Side-chain changes in a minibinder against the Bacteroidota S23 ribosomal protein

Target, the S23 ribosomal protein from Bacteroidota: MKRFEDLEVYQKAFEFSIKIYKITSSKIFDSNIKNQIQRAVLSIPLNIAEGFELQSNKQFVKFLYISKGSSGEVRSLLRICERLEYLESKNVQELIIESENISKQLSKFINYLKRSEIY

Starting minibinder: DESWLDEPDRELYEALARAAESFFENARARRGAKDKDGNPLYPDDDPARKRIQEEFADEMMDLMKKFEERQESQ

Co-folded model of the target and the binder:
């Protein structure tokens, strides 16, 4: 694996970021909530990329945990958007599932890197 | 798998990926820089690093907005 763009979890995080941007730009007029969710979702792939570039598995894991935290922030903001009726419950549930799947991929990758640390 | 993105979204993804690559290549170069006392100019906990990450996020969101505006002008 030579570049962070080749990581499946990076690709999924960017795909999710584009999806969130498109949905929130068309549905949310409150610029504060829109900005918060768009920045939170973009933080997922950006922290994956930054951690990859640090060339230490321990530092990479640190940034992958930051990405995982951002996925949780996105889920919280999605529920707020649902409660404010900016987004329909069906769409929110689908987006929450996608965020949870990214979080699971991050956890699997973190566990893989932690085991690699010993060699 | 390319099936996870349409063609317009792939163009945006590649533009965002190029911007991210350039940003983090510059970040690696800056990490090697030291001040006159031998301390790293950009340590991991440097507040300027957080501001740089925020500025980069703004750039990425601006790219997304420009791509959206291109789609609307068809």
């Amino acid at each position: 694996m030579k570049r962070f763009e080749d990581l499946e979890v990076y690709q999924k995080a960017f795909e999710f970021s584009i999806k969130i941007y498109k949905i929130t730009s068309s549905k949310i007029f409150d610029s504060n909530i829109k900005n918060q969710i768009q920045r939170a979702v973009l933080s997922i792939p950006l922290n994956i990329a930054e951690g990859f570039e640090l060339q230490s598995n321990k530092q990479f894991v640190k940034f992958l945990y930051i990405s995982k935290g951002s996925s949780g922030e996105v889920r919280s903001l999605l529920r707020i958007c649902e409660r404010l009726e900016y987004l329909e419950s069906k769409n929110v549930q689908e987006l929450i599932i996608e965020s949870e799947n990214i979080s699971k991929q991050l956890s699997k990758f973190i566990n893989y890197l932690k085991r690699s640390e010993i060699y | 798998d390319e099936s996870w993105l349409d063609e317009p979204d792939r163009e945006l993804y590649e533009a965002l990926a190029r911007a991210a690559e350039s940003f983090f290549e510059n970040a690696r170069a800056r990490r090697g820089a030291k001040d006159k006392d031998g301390n790293p100019l950009y340590p991991d906990d440097d507040p300027a690093r957080k501001r740089i990450q925020e500025e980069f996020a703004d750039e990425m969101m601006d790219l997304m907005k420009k791509f959206e505006e291109r789609q609307e002008s068809q």

All structures and binding outcomes here are computed predictions, and none comes from an assay.

Variant 1. M64I underperforms the starting design in silico. In the binder's second helix, Met64 rests against the target's Tyr21. Isoleucine is also hydrophobic, but it branches close to the backbone and may fit that ring less easily than flexible methionine. The variant cannot be placed reliably, and the starting design remains the running best.

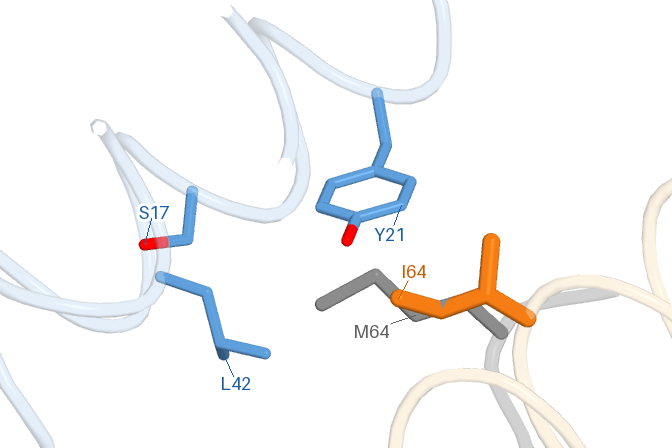
M64I near target Ser17, Tyr21 and Leu42, with the old side chain in gray, the new one in orange and target residues in blue. Each close-up shows one of several predicted models, with close polar atoms joined by dashes; some don't hold up in repeat predictions, and the text doesn't count them.

Variant 2. F24L with M61L leaves predicted affinity about level, and neither change is kept. In the binder's first helix, Phe24 covers target Phe4, Leu46, Ala49 and Glu50, while the smaller leucine retains only Phe4 and Ala49. Binder position 61 shifts from target Gln38 and Arg39 to Tyr21, Gln38 and Leu42. Packing gained there may offset packing lost at 24.

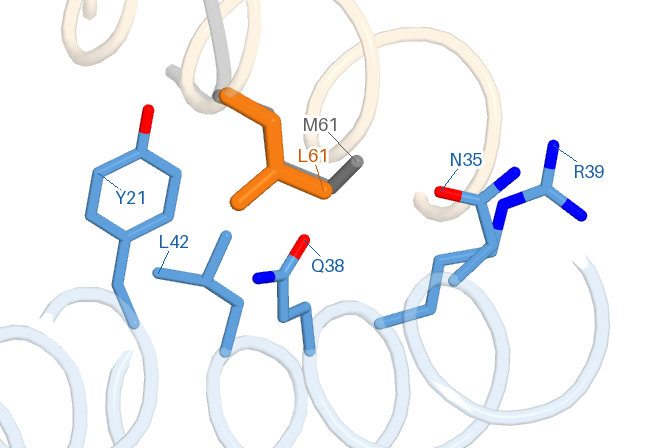
M61L among target Tyr21, Asn35, Gln38, Arg39 and Leu42.

Variant 3. With M60N, predicted affinity decreases. Binder Met60 lies against the target's Phe14 and Leu42, and no dependable pose emerges once it is replaced. Asparagine is shorter and polar, so it probably covers these nonpolar side chains poorly and finds no hydrogen-bond partner among them.

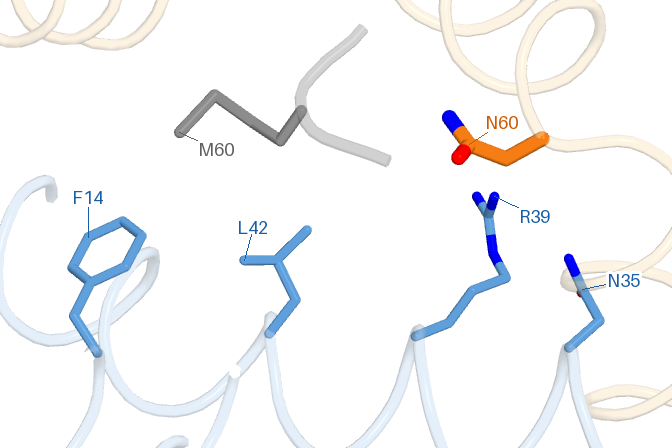
M60N near target Phe14, Asn35, Arg39 and Leu42, with the variant laid onto the earlier design's pose.

Variant 4. The pair L12Q and R49A is predicted to bind more weakly. Binder Leu12 only grazes target Ile18, whereas binder Arg49 lies against target Glu50 and Phe63 and forms a salt bridge with the glutamate. Alanine can do neither job, and glutamine makes position 12 polar. The pose is uncertain, and either change could be responsible.

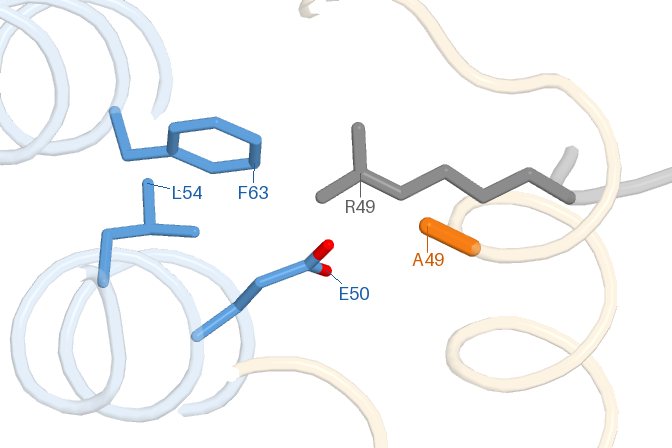
R49A beside target Glu50, Leu54 and Phe63.

Variant 5. M64L is predicted to destabilize the complex, and its placement is unreliable. Leucine branches farther from the backbone than isoleucine, yet it too falls short as a replacement for binder Met64. This suggests that the site beside target Tyr21 prefers a long, unbranched chain, and that hydrophobicity alone is insufficient.

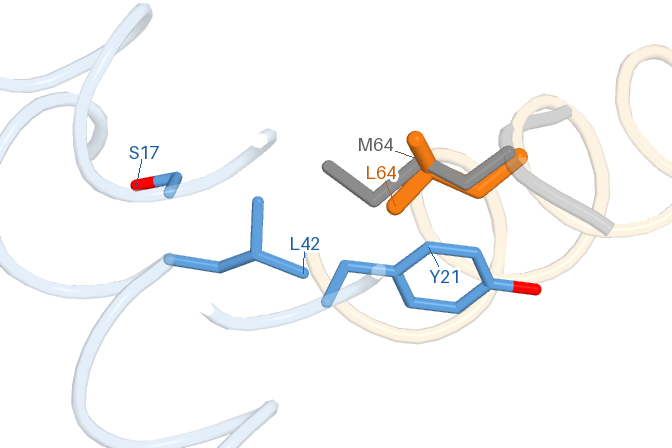
M64L near target Ser17, Tyr21 and Leu42.

Variant 6. Combining F24H and M64E is predicted to be damaging. Histidine brings a smaller, polar ring to the patch around target Phe4 and Leu46, and glutamate brings a charge where methionine met target Tyr21. Both plausibly cost nonpolar packing, but the model settles on no pose and their effects cannot be separated.

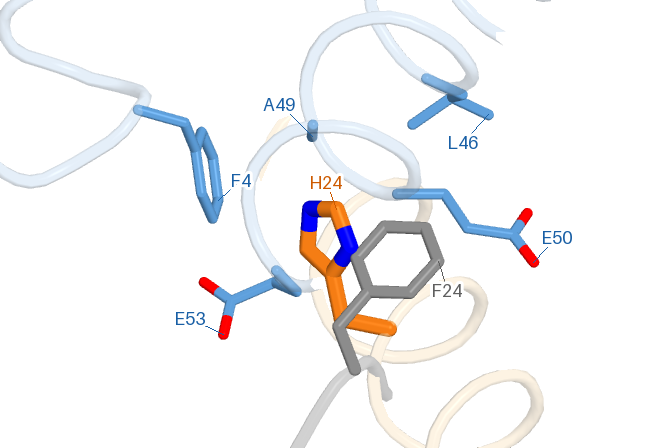
F24H beside target Phe4, Leu46, Ala49, Glu50 and Glu53.

Variant 7. R31H is predicted to be tolerated, with no clear gain, and is not carried forward. Histidine leans on target Leu54 as binder Arg31 does, so this contact apparently needs no arginine. Elsewhere, binder Asp44 gains a salt bridge to target Lys62, while binder Met60 loses touch with target Phe14.

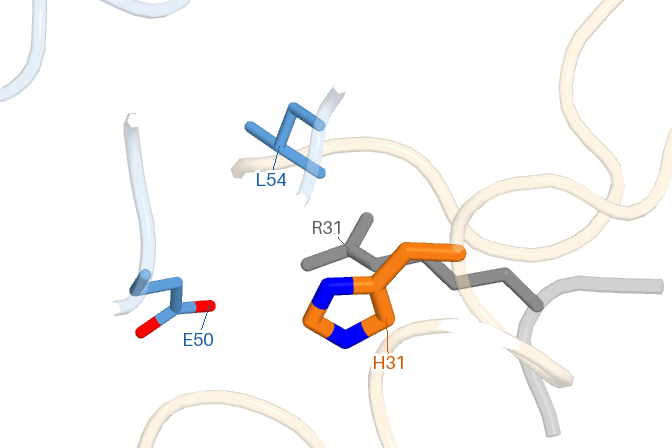
R31H next to target Glu50 and Leu54.

Variant 8. Y13F together with M60Y underperforms in silico. Binder Tyr13 sits against target Phe14 and Ile18, and phenylalanine keeps its ring while dropping the hydroxyl. At binder position 60, a rigid tyrosine may crowd the space that methionine fills by target Phe14 and Leu42. Without a trustworthy pose, that explanation remains tentative.

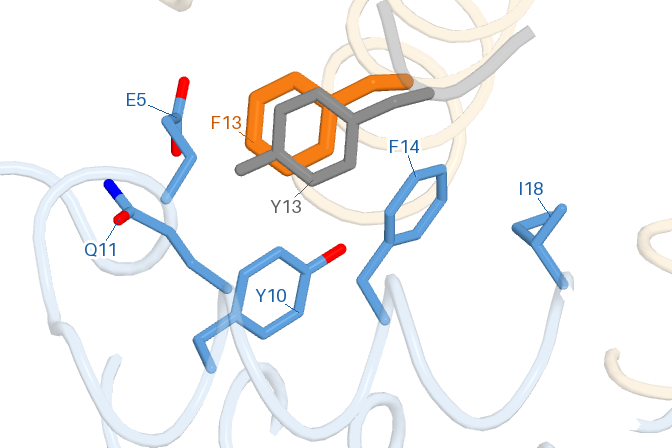
Y13F near target Glu5, Tyr10, Gln11, Phe14 and Ile18.

Variant 9. For F56Y with M61L, predicted affinity is roughly unchanged, and the running best stays. Tyrosine preserves the ring that binder Phe56 sets against target Leu46, and leucine keeps position 61 nonpolar near target Gln38 and Arg39. Both changes are conservative, but the pose is doubtful, so the new contacts are unknown.

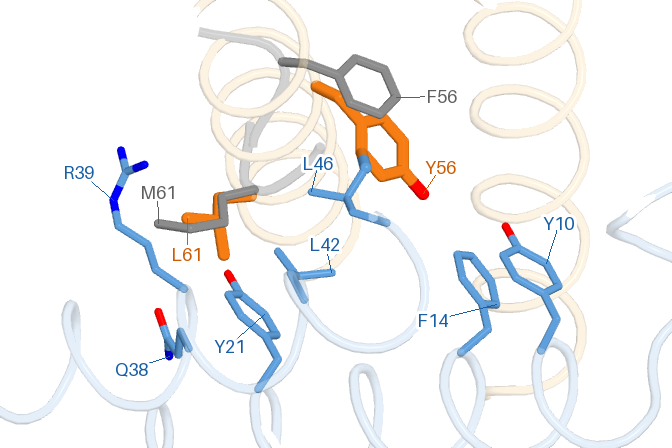
M61L and F56Y among target Tyr10, Phe14, Tyr21, Gln38, Arg39, Leu42 and Leu46.

Variant 10. Predicted affinity decreases when Y13W is paired with K65M. Tryptophan may be too bulky for the binder's contact with target Phe14 and Ile18. Binder Lys65 has a hydrogen bond to target Tyr21, but it involves backbone, so methionine need not abolish it. No reliable arrangement is found to distinguish the two effects.

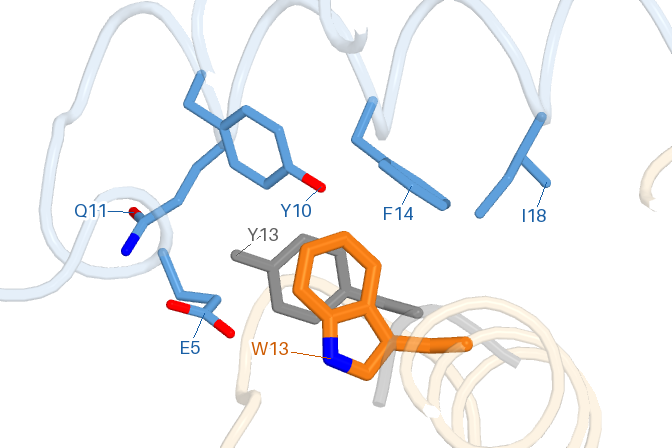
Y13W near target Glu5, Tyr10, Gln11, Phe14 and Ile18.

Variant 11. L5V with F24E is predicted to bind more weakly, and the binder's position becomes uncertain. Valine shortens the binder loop residue that touches target Glu15. Glutamate replaces the broadly packed ring of binder Phe24 with a negative charge near target Glu50. That looks the harsher change, although this variant does not isolate it.

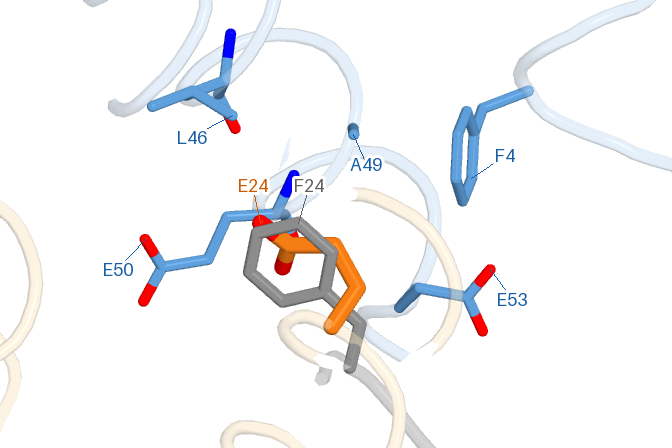
F24E beside target Phe4, Leu46, Ala49, Glu50 and Glu53.

Variant 12. Y13A and E54Y together are predicted to destabilize the complex. Alanine removes the binder ring that covers target Phe14 and Ile18. Tyrosine replaces binder Glu54, which only brushes target Arg39 but complements its charge. Lost packing and lost attraction are both possible causes, and the pose is too uncertain to decide.

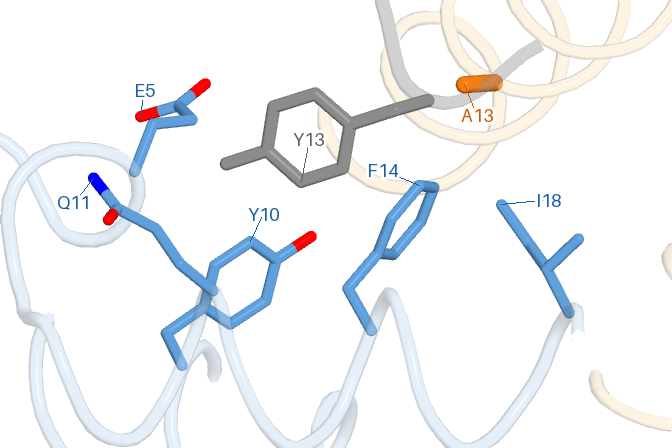
Y13A near target Glu5, Tyr10, Gln11, Phe14 and Ile18.

Variant 13. The combination of E21Q and R28Y underperforms in silico. Binder Glu21 forms a salt bridge with target Arg3, and binder Arg28 forms one with target Glu53. Neutral replacements cannot supply either pairing, which may outweigh any relief of repulsion between Glu21 and target Glu5. The variant has no well-defined pose.

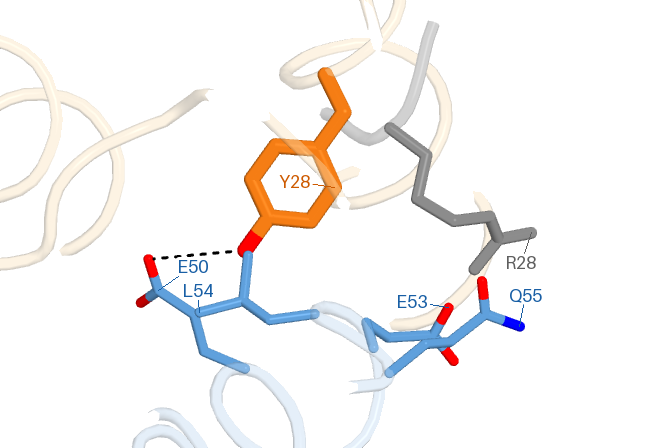
R28Y beside target Glu50, Glu53, Leu54 and Gln55.

Variant 14. With A57I, predicted affinity increases greatly, and this variant becomes the running best. In the binder's second helix, Ala57 hardly reaches target Arg39, Leu42 and Leu46. Isoleucine packs against Arg39 and Leu46, apparently filling space that the methyl group leaves open. Binder Leu12, Ala17 and Met60 also gain contacts with target Tyr21, Phe14 and Leu46, respectively. The improvement comes despite the loss of hydrogen bonds from binder Lys65 and Glu68 to Tyr21.

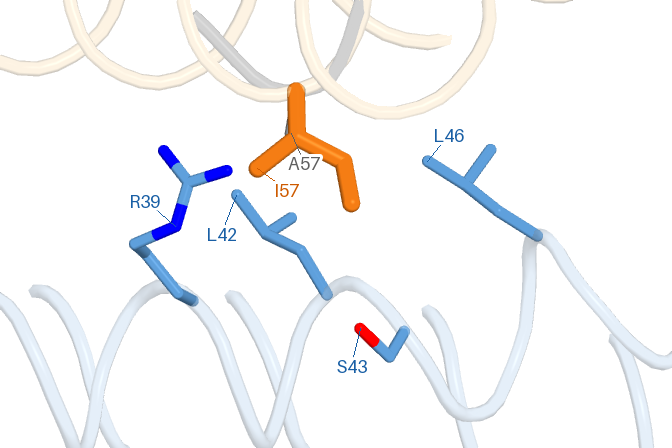
A57I among target Arg39, Leu42, Ser43 and Leu46.

Variant 15. Adding W4D and E14F is predicted to be severely damaging. Binder Trp4 lies against target Glu15, whereas aspartate holds no lasting contact and may be repelled by that acid. Binder position 14 makes no steady target contact as either glutamate or phenylalanine. Binder Ala17 and Met64 also let go of target Phe14 and Gln38. Losing the tryptophan is the likelier cause, though it is not tested alone.

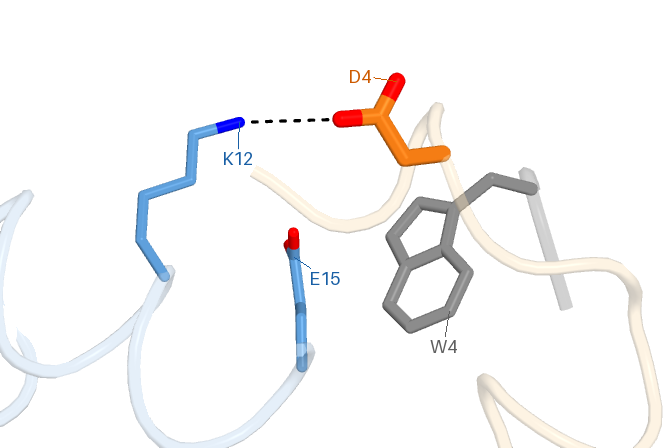
W4D near target Lys12 and Glu15.

Variant 16. E2L with R49H outperforms the running best in silico and takes its place, retaining A57I. Binder Glu2 sits near the like-charged target Glu15, and leucine removes that likely repulsion without forming a steady contact. His49 only skims target Glu50, giving up the arginine's salt bridge, but binder Arg31 now pairs with Glu50 while losing a hydrogen bond to the backbone of target Glu53. The bridge from position 49 thus seems replaceable, though neither change can be credited alone.

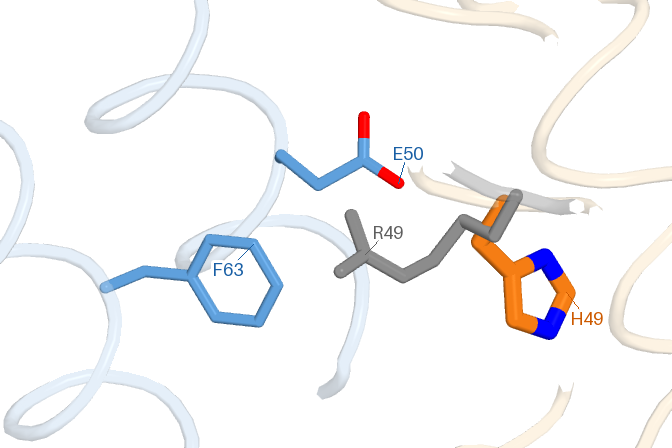
R49H beside target Glu50 and Phe63.

Variant 17. Predicted affinity decreases sharply with A17T and E21R. Binder position 17 trades its contact with target Phe14 for one with Glu5. Arg21 forms a salt bridge with target Glu5 but faces target Arg3, the former partner of Glu21, with a like charge. Binder Leu12, Met60 and Met64 each lose packing, which suggests a shifted interface that the new contacts fail to make up for.

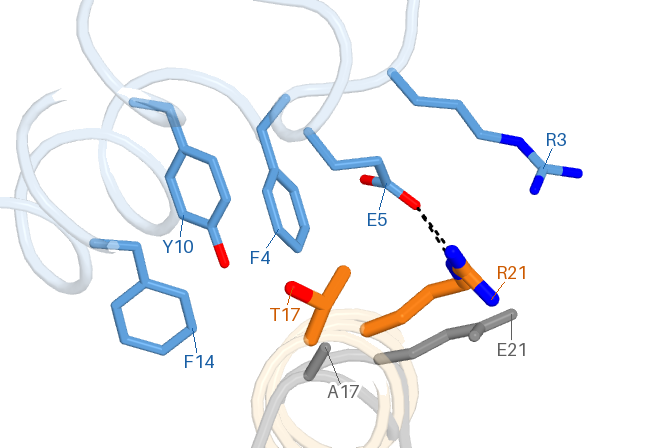
E21R and A17T near target Arg3, Phe4, Glu5, Tyr10 and Phe14.

Variant 18. Y13E is predicted to bind far more weakly. In the running best, binder Tyr13 covers target Phe14, Glu15 and Ile18, and glutamate keeps none of these contacts. A charge probably suits neither the nonpolar pair nor the neighboring acid. The binder's N-terminal loop finds new partners, but the salt bridge from binder Asp9 to target Lys22 disappears, as does packing by binder Leu12 and Ala17.

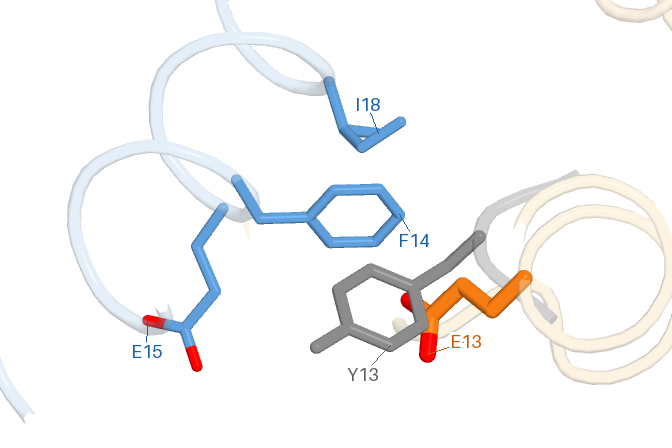
Y13E beside target Phe14, Glu15 and Ile18.

Variant 19. L5D is predicted to destabilize the complex strongly, so the running best stands. Binder Leu5 makes only a glancing contact with target Ile18, and aspartate makes no stable one. Farther away, binder Met64 and Glu68 lose packing on target Gln38 and Ser25. The local contacts do not explain so large a drop, though leucine may help hold the binder's loop in shape.

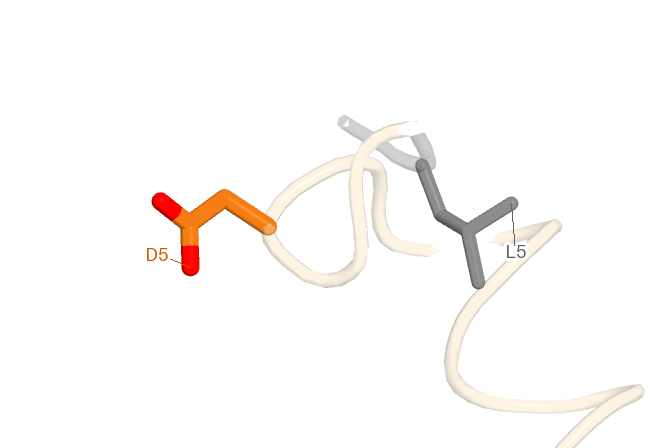
L5D, with the old binder laid onto the new pose and no target residue close enough to be drawn.

The overall best is variant 16, which carries E2L, R49H and A57I. It far outperforms the starting design in silico, and its interface is modelled with confidence.

Final minibinder: DLSWLDEPDRELYEALARAAESFFENARARRGAKDKDGNPLYPDDDPAHKRIQEEFIDEMMDLMKKFEERQESQ

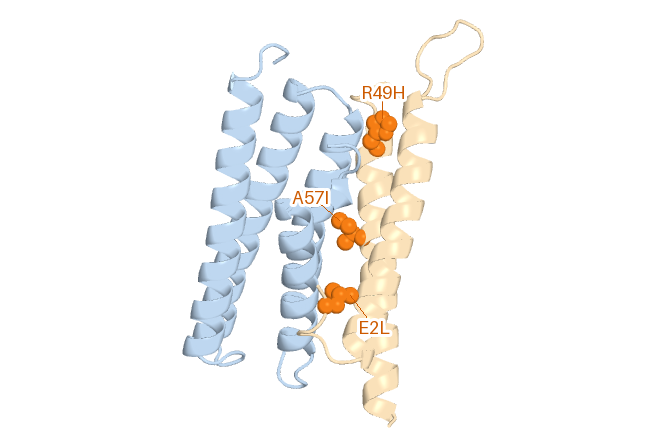
The whole final complex, with the target in pale blue, the binder in pale orange and the side chains that differ from the start as orange spheres.

Against this target, the predictions favor close nonpolar packing over Phe14, Ile18, Tyr21, Leu42 and Leu46. The clearest gain comes from isoleucine at binder position 57, which in the final design meets target Arg39, Leu42 and Leu46. Flexible methionines suit binder positions 60 and 64: asparagine at 60 and branched side chains at 64 lower predicted affinity. Binder Tyr13 is favored over target Phe14 and Ile18, and Phe24 spans the patch around target Phe4 and Leu46. Leucine at 24 or 61 and tyrosine at 56 appear tolerable, on the evidence of paired changes.

Around this core, the models favor complementary charges, with binder Asp9, Glu21, Arg28, Arg31, Asp58 and Glu68 facing target Lys22, Arg3, Glu53, Glu50, Arg39 and Lys34, respectively, although none of these pairings is tested alone. The predictions also favor keeping binder Trp4 and Leu5, and an uncharged residue at position 2 near target Glu15. They argue against acids at binder positions 5 and 13 and, less directly, against an acid at 4, polar residues at 24 and a positive charge at 21.